Researcher: A leucine in a target loop meets side chains from all three CDRs of this nanobody. The target is a probable molybdenum cofactor guanylyltransferase from an Acidimicrobiia bacterium.

Target: MQSPEWRPDGRVLGVVLAGGASTRMGSDKALIEMDGRPMIGHVTKALREVCTDLLIVGRDGELNGLPCIPDDHAGRLGPAAGVATALRVADGRAVLIVAVDQPFLRSETLRKLVVEPQTTVPRDQVLQIACALYSADASEPISEAVERGLPLWKAIRDTARIVERDEWETWGEDGRSWFSVDTPEKLDEGLRRFR

Starting nanobody: EVQLVESGGGLVQPGGSLRLSCAASGGTGLDDKVGWFRQAPGKEREFVAAISWSGRNPAYADSVKGRFTISADNSKNTAYLQMNSLKPEDTAVYYCAKDNDGNDYDWGQGTLVTVSS

Modeller: That leucine is L77, numbering each chain sequentially rather than by an antibody scheme. The site also includes target R24, R148, L127 and W153. The structures and all effects on binding are computed, not measured.

Researcher: In the binder's CDR3, D99 lies against target L77 and G78, and D104 hydrogen-bonds to W153. What does D99→F/D104→L do?

Modeller: The mutant ranks far lower, with no reliable placement on the target. Leucine cannot make that hydrogen bond, and phenylalanine may crowd the L77 loop.

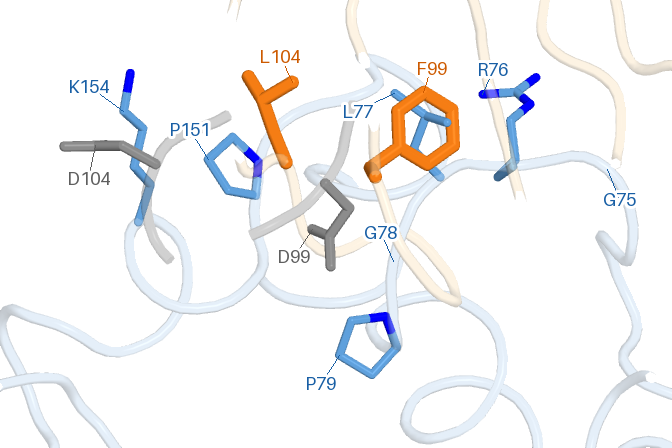
D99→F/D104→L overlaid on the parent pose near target L77 and P151, with old side chains gray, new ones orange and target residues blue. Here and below, any dashes link polar atoms that lie close in one sampled model; the text goes by what most predictions agree on, which may be fewer bonds.

Researcher: And K33→F/Y105→W? Binder K33 contacts target G75 and L77 and bonds to the R76 backbone. Y105 rests on L77 and G149 to P151, with backbone partners at G149 and L150.

Modeller: The modelled interaction gets much weaker, and the pose is uncertain. Phenylalanine lacks lysine's hydrogen-bond donor, though either edit could be responsible.

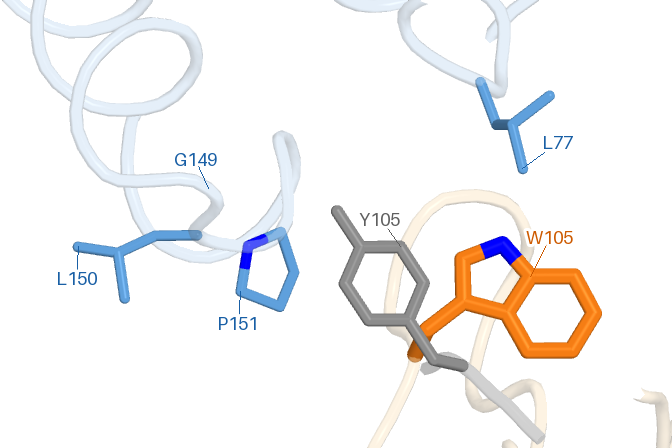
Y105→W beside target L77, G149, L150 and P151.

Researcher: What about A50→W/N103→I? Binder A50 touches target L77, while N103 hydrogen-bonds to the L127 backbone.

Modeller: That is expected to hurt badly, and no dependable pose emerges. Tryptophan may not fit where alanine sat, and isoleucine has no polar group for L127.

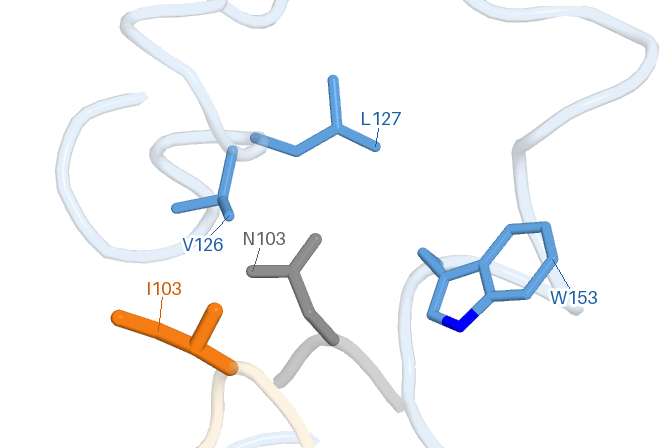
N103→I overlaid on the parent pose near target V126, L127 and W153.

Researcher: L30→G/N103→D changes that asparagine too, plus a CDR1 leucine grazing target R24.

Modeller: It ranks far below the parent sequence, without a trustworthy pose. Aspartate keeps asparagine's shape but cannot donate to a backbone carbonyl, which may matter. Glycine could also loosen CDR1.

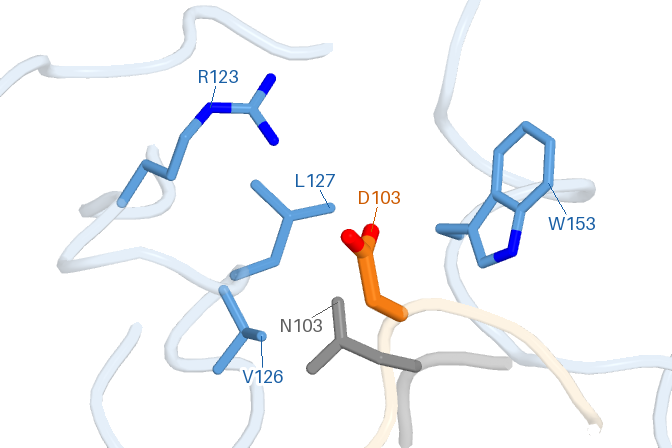
N103→D near target R123, L127 and W153.

Researcher: How does T28→Q/G102→M/D104→I fare? Binder T28 has no consistent contact, G102 pairs backbone to backbone with target L152 and W153, and D104 bonds to W153.

Modeller: Predicted binding is much weaker, and the placement is unresolved. Two hydrophobic side chains may disturb this polar stretch of CDR3.

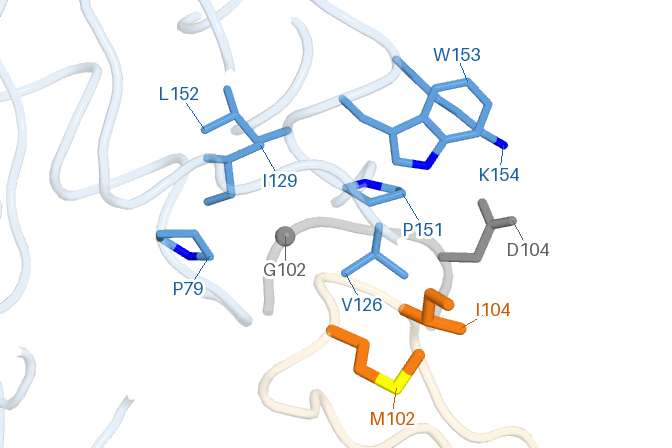
G102→M/D104→I overlaid on the parent pose near target P151, L152 and W153.

Researcher: Take G29→P/K33→R/D99→P. Binder G29 brushes target R24, K33 bonds to the R76 backbone, and D99 meets L77 and G78.

Modeller: The modelled interaction gets stronger, so this becomes the parent sequence. R33 bonds to the target's G75 backbone, P99 rests on L77, and P29 still only brushes R24. Binder F37, F47 and N103 gain contacts with target R148, E147 and I129 respectively, while G102 loses its backbone pairing and N57 leaves A74. The prolines may stiffen the loops, but no edit is isolated.

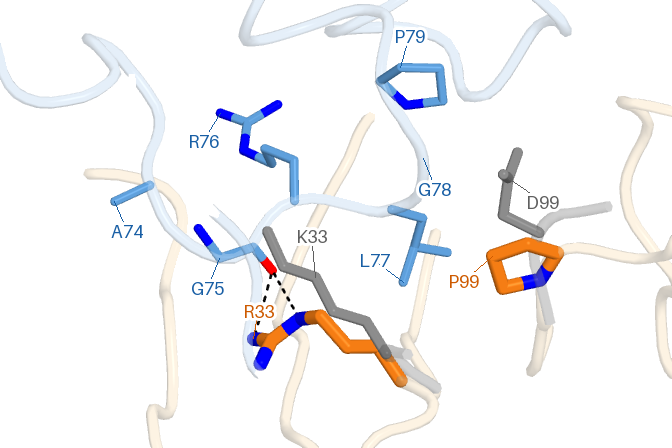
K33→R/D99→P along the target loop from A74 to P79.

Researcher: What of R56→G/D101→E? Binder R56 makes no lasting contact, and D101 just reaches target V126.

Modeller: This mutant ranks higher, and both edits carry forward. Neither position gains a contact, although binder R33 now lies against target L77. The contacts do not really explain the gain.

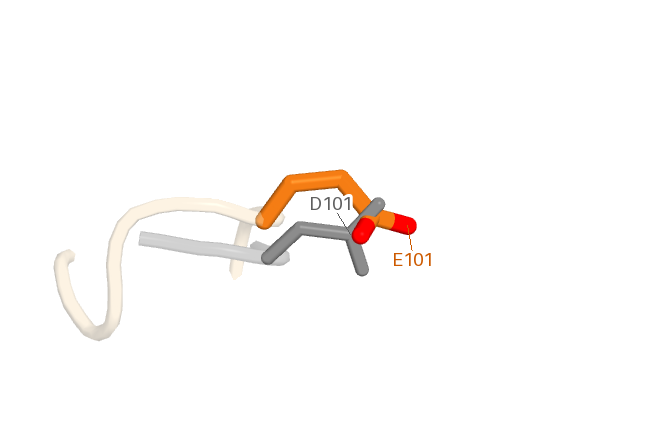
D101→E, with no target residue close enough to draw.

Researcher: Consider D31→N/G35→A/Y105→R. Binder D31 hydrogen-bonds to target S22 and T23 and forms a salt bridge with R24. G35 grazes L77, while Y105 bonds to its backbone and covers L77, G149 and L150.

Modeller: A large drop in the ranking follows, with no credible pose. Losing the charge facing R24 or the ring over L77 could each account for it.

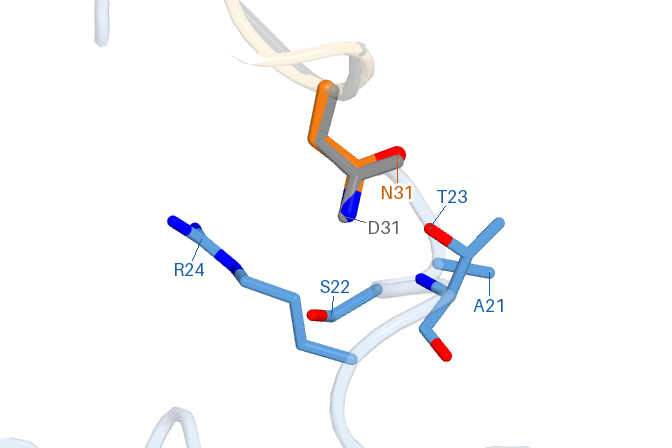
D31→N overlaid on the parent pose near target S22, T23 and R24.

Researcher: And E101→D/D104→S? Binder E101 skims target V126, and D104 now sits against P151.

Modeller: These edits are expected to hurt. S104 still meets P151, but D101 loses steady contact. Binder N103 and Y105 lose hydrogen bonds to target W153 and L77, though R33 gains one to R76. The shorter side chains may let CDR3 shift.

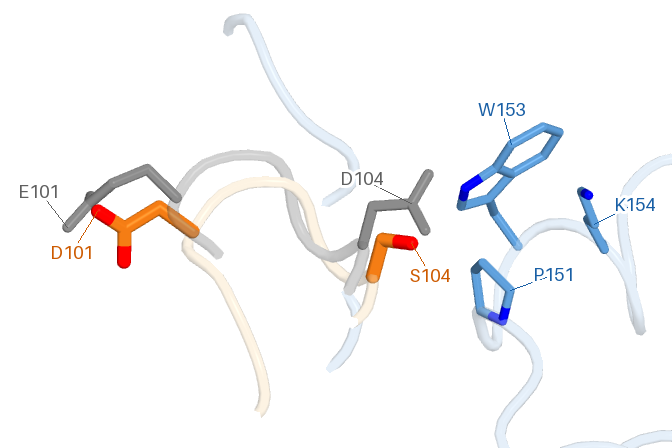
E101→D/D104→S near target P151, W153 and K154.

Researcher: G35→I/Y105→M alters the glycine at the edge of target L77 and the tyrosine covering it. What happens?

Modeller: The modelled interaction weakens sharply, leaving the pose in doubt. Methionine may be a poor substitute for a flat ring, or isoleucine may need more room than there is.

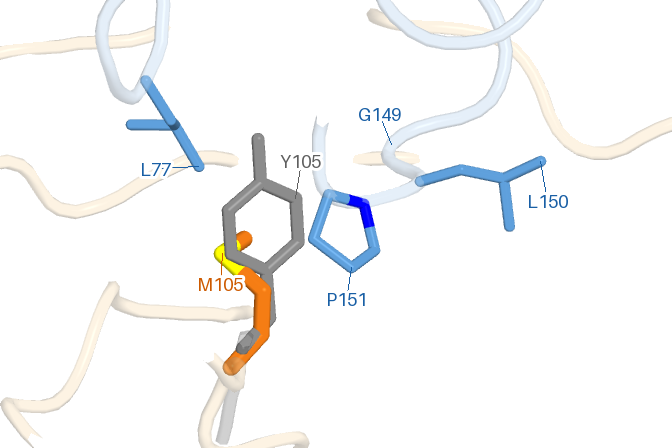
Y105→M overlaid on the parent pose near target L77 and G149 to P151.

Researcher: How about A97→W/N103→S? Binder A97 is marginally in contact with target L77. N103 bonds to the L127 backbone, touches I129 and uses its own backbone to bond to W153.

Modeller: The mutant ranks much lower and has no convincing placement. Serine may be too short to reach L127, and tryptophan adds considerable bulk near L77.

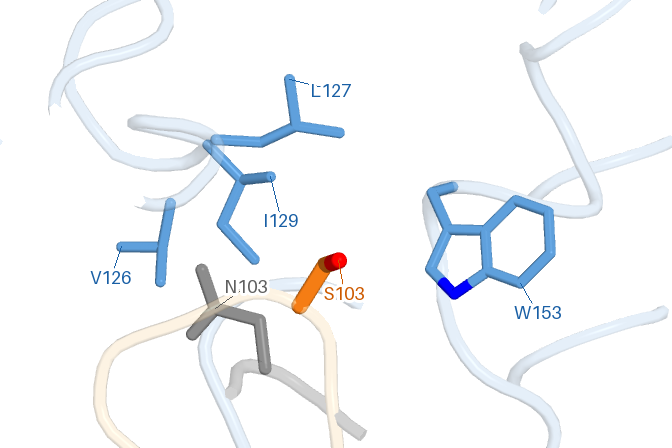
N103→S near target L127, I129 and W153.

Researcher: What about G102→D/Y105→W? Binder G102 lightly touches target V126 and W153, and Y105 still covers L77, G149 and L150.

Modeller: The pair is expected to help and joins the parent sequence. D102 rests on target V126. W105 spans L77, L150 and P151 and bonds to the G149 backbone, although binder R33, F37 and F47 lose their contacts with L77, R148 and E147 respectively. The broader ring plausibly suits this nonpolar patch. Its earlier poor showing may therefore reflect K33→F or the different parent sequence.

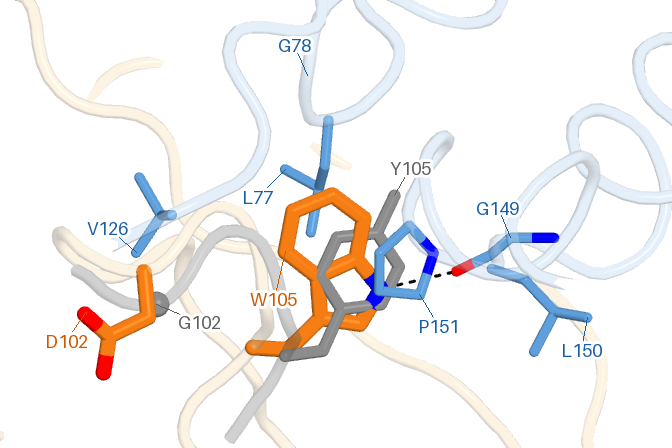
G102→D/Y105→W near target L77, V126 and G149 to P151.

Researcher: And D32→W/N103→W? Binder D32 forms a salt bridge with target R24, and N103 links L127, I129 and W153.

Modeller: Predicted binding gets far weaker, with no reliable pose. The salt bridge cannot survive, and tryptophan is probably too large for asparagine's place.

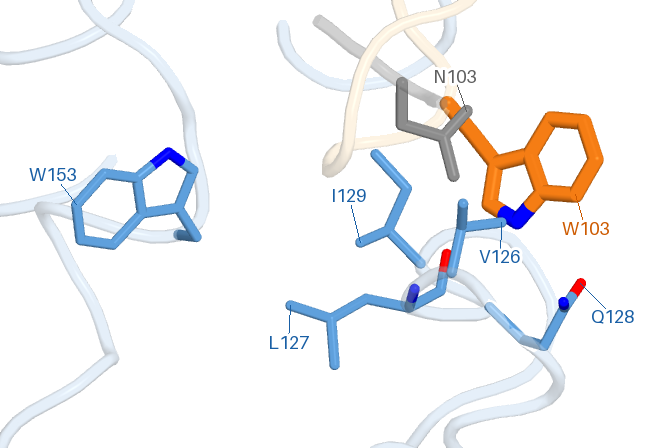
N103→W near target L127, I129 and W153.

Researcher: In V34→F/D104→E, the binder's valine grazes target L77 and its aspartate lies against P151 and W153. How does it compare?

Modeller: It ranks lower. F34 gets no firmer contact with L77, while E104 keeps W153 but leaves P151. The charge is unchanged, so the extra length may matter, as may phenylalanine's bulk.

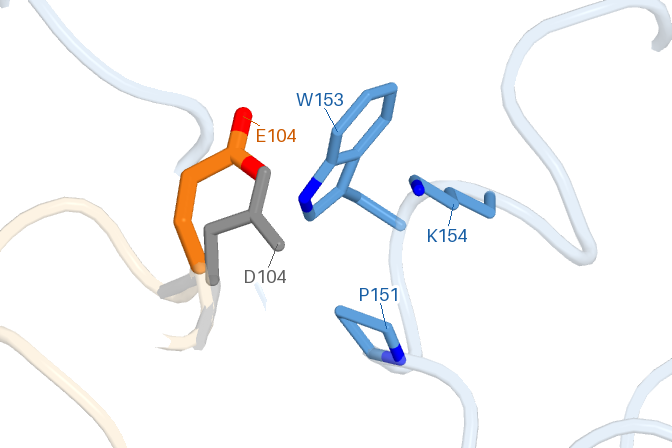
D104→E near target P151, W153 and K154.

Researcher: Then R33→Q/A50→D/N103→L? Binder R33 bonds to the target's G75 backbone, A50 skims G75 and L77, and N103 bonds to L127.

Modeller: These are expected to hurt greatly, and the placement is uncertain. Leucine cannot replace the amide's hydrogen bond, glutamine may fall short of G75, and aspartate brings charge near nonpolar L77.

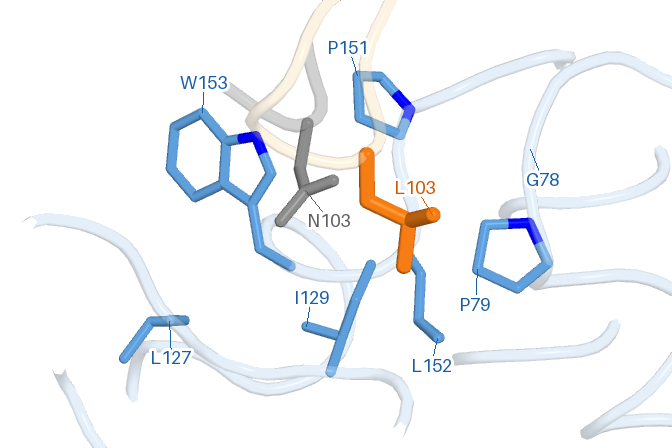
N103→L overlaid on the parent pose near target L127, I129 and W153.

Researcher: What does D102→R/D104→E/W105→Y do? Binder D102 touches target V126, D104 meets P151 and W153, and W105 spans L77, L150 and P151.

Modeller: The modelled interaction gets weaker. R102 keeps V126, E104 touches P151 and bonds to W153, and Y105 contacts L77 and G149 but not L150 or P151. Binder N103 loses its bond to W153, while R33 regains L77, and F37 and R45 pick up R148. Reduced ring coverage may outweigh those gains, but the edits cannot be separated.

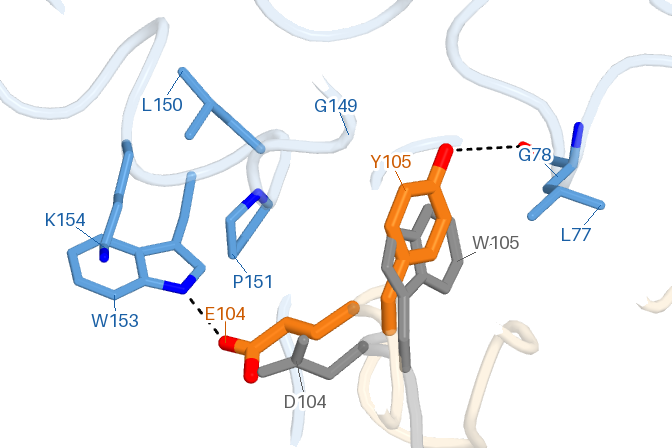
D104→E/W105→Y near target L77, P151 and W153.

Researcher: Which design is best overall?

Modeller: The one carrying G29→P/K33→R/R56→G/D99→P/D101→E/G102→D/Y105→W. It ranks far above the start, and its predicted interface is confident.

Final nanobody: EVQLVESGGGLVQPGGSLRLSCAASGGTPLDDRVGWFRQAPGKEREFVAAISWSGGNPAYADSVKGRFTISADNSKNTAYLQMNSLKPEDTAVYYCAKPNEDNDWDWGQGTLVTVSS

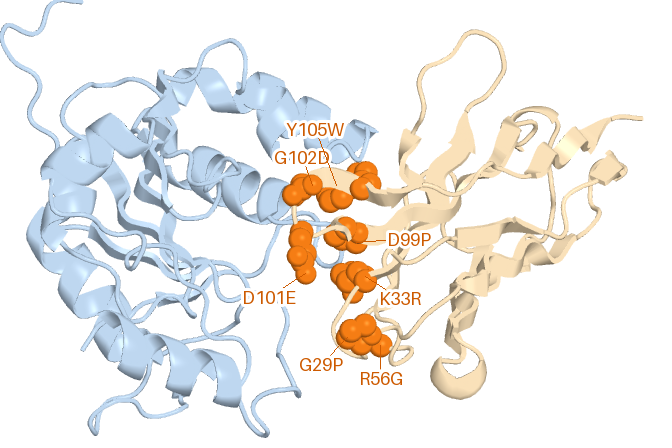
The final complex, with the target pale blue, the binder pale orange and the changed side chains as orange spheres.

Researcher: So what does this target want from a binder?

Modeller: The predictions favor nonpolar cover for target L77, supplied by binder F37, P99 and an aromatic at 105, with tryptophan extending to L150 and P151. They favor acidic residues facing the target's arginines, D31 and D32 at R24 and E44 at R148, and a long hydrogen-bond donor at binder 33 for the G75 loop backbone. In CDR3, they favor D102 against target V126, N103 bonding to L127, and D104 beside P151 and W153.

Every mutant replacing binder N103 ranks far lower, and every one replacing D104 also ranks below its parent sequence. The predictions likewise argue against a nonaromatic residue at 105, or added bulk at binder 35, 50 and 97 near target L77. Because edits always come in groups, these preferences are inferences rather than isolated effects.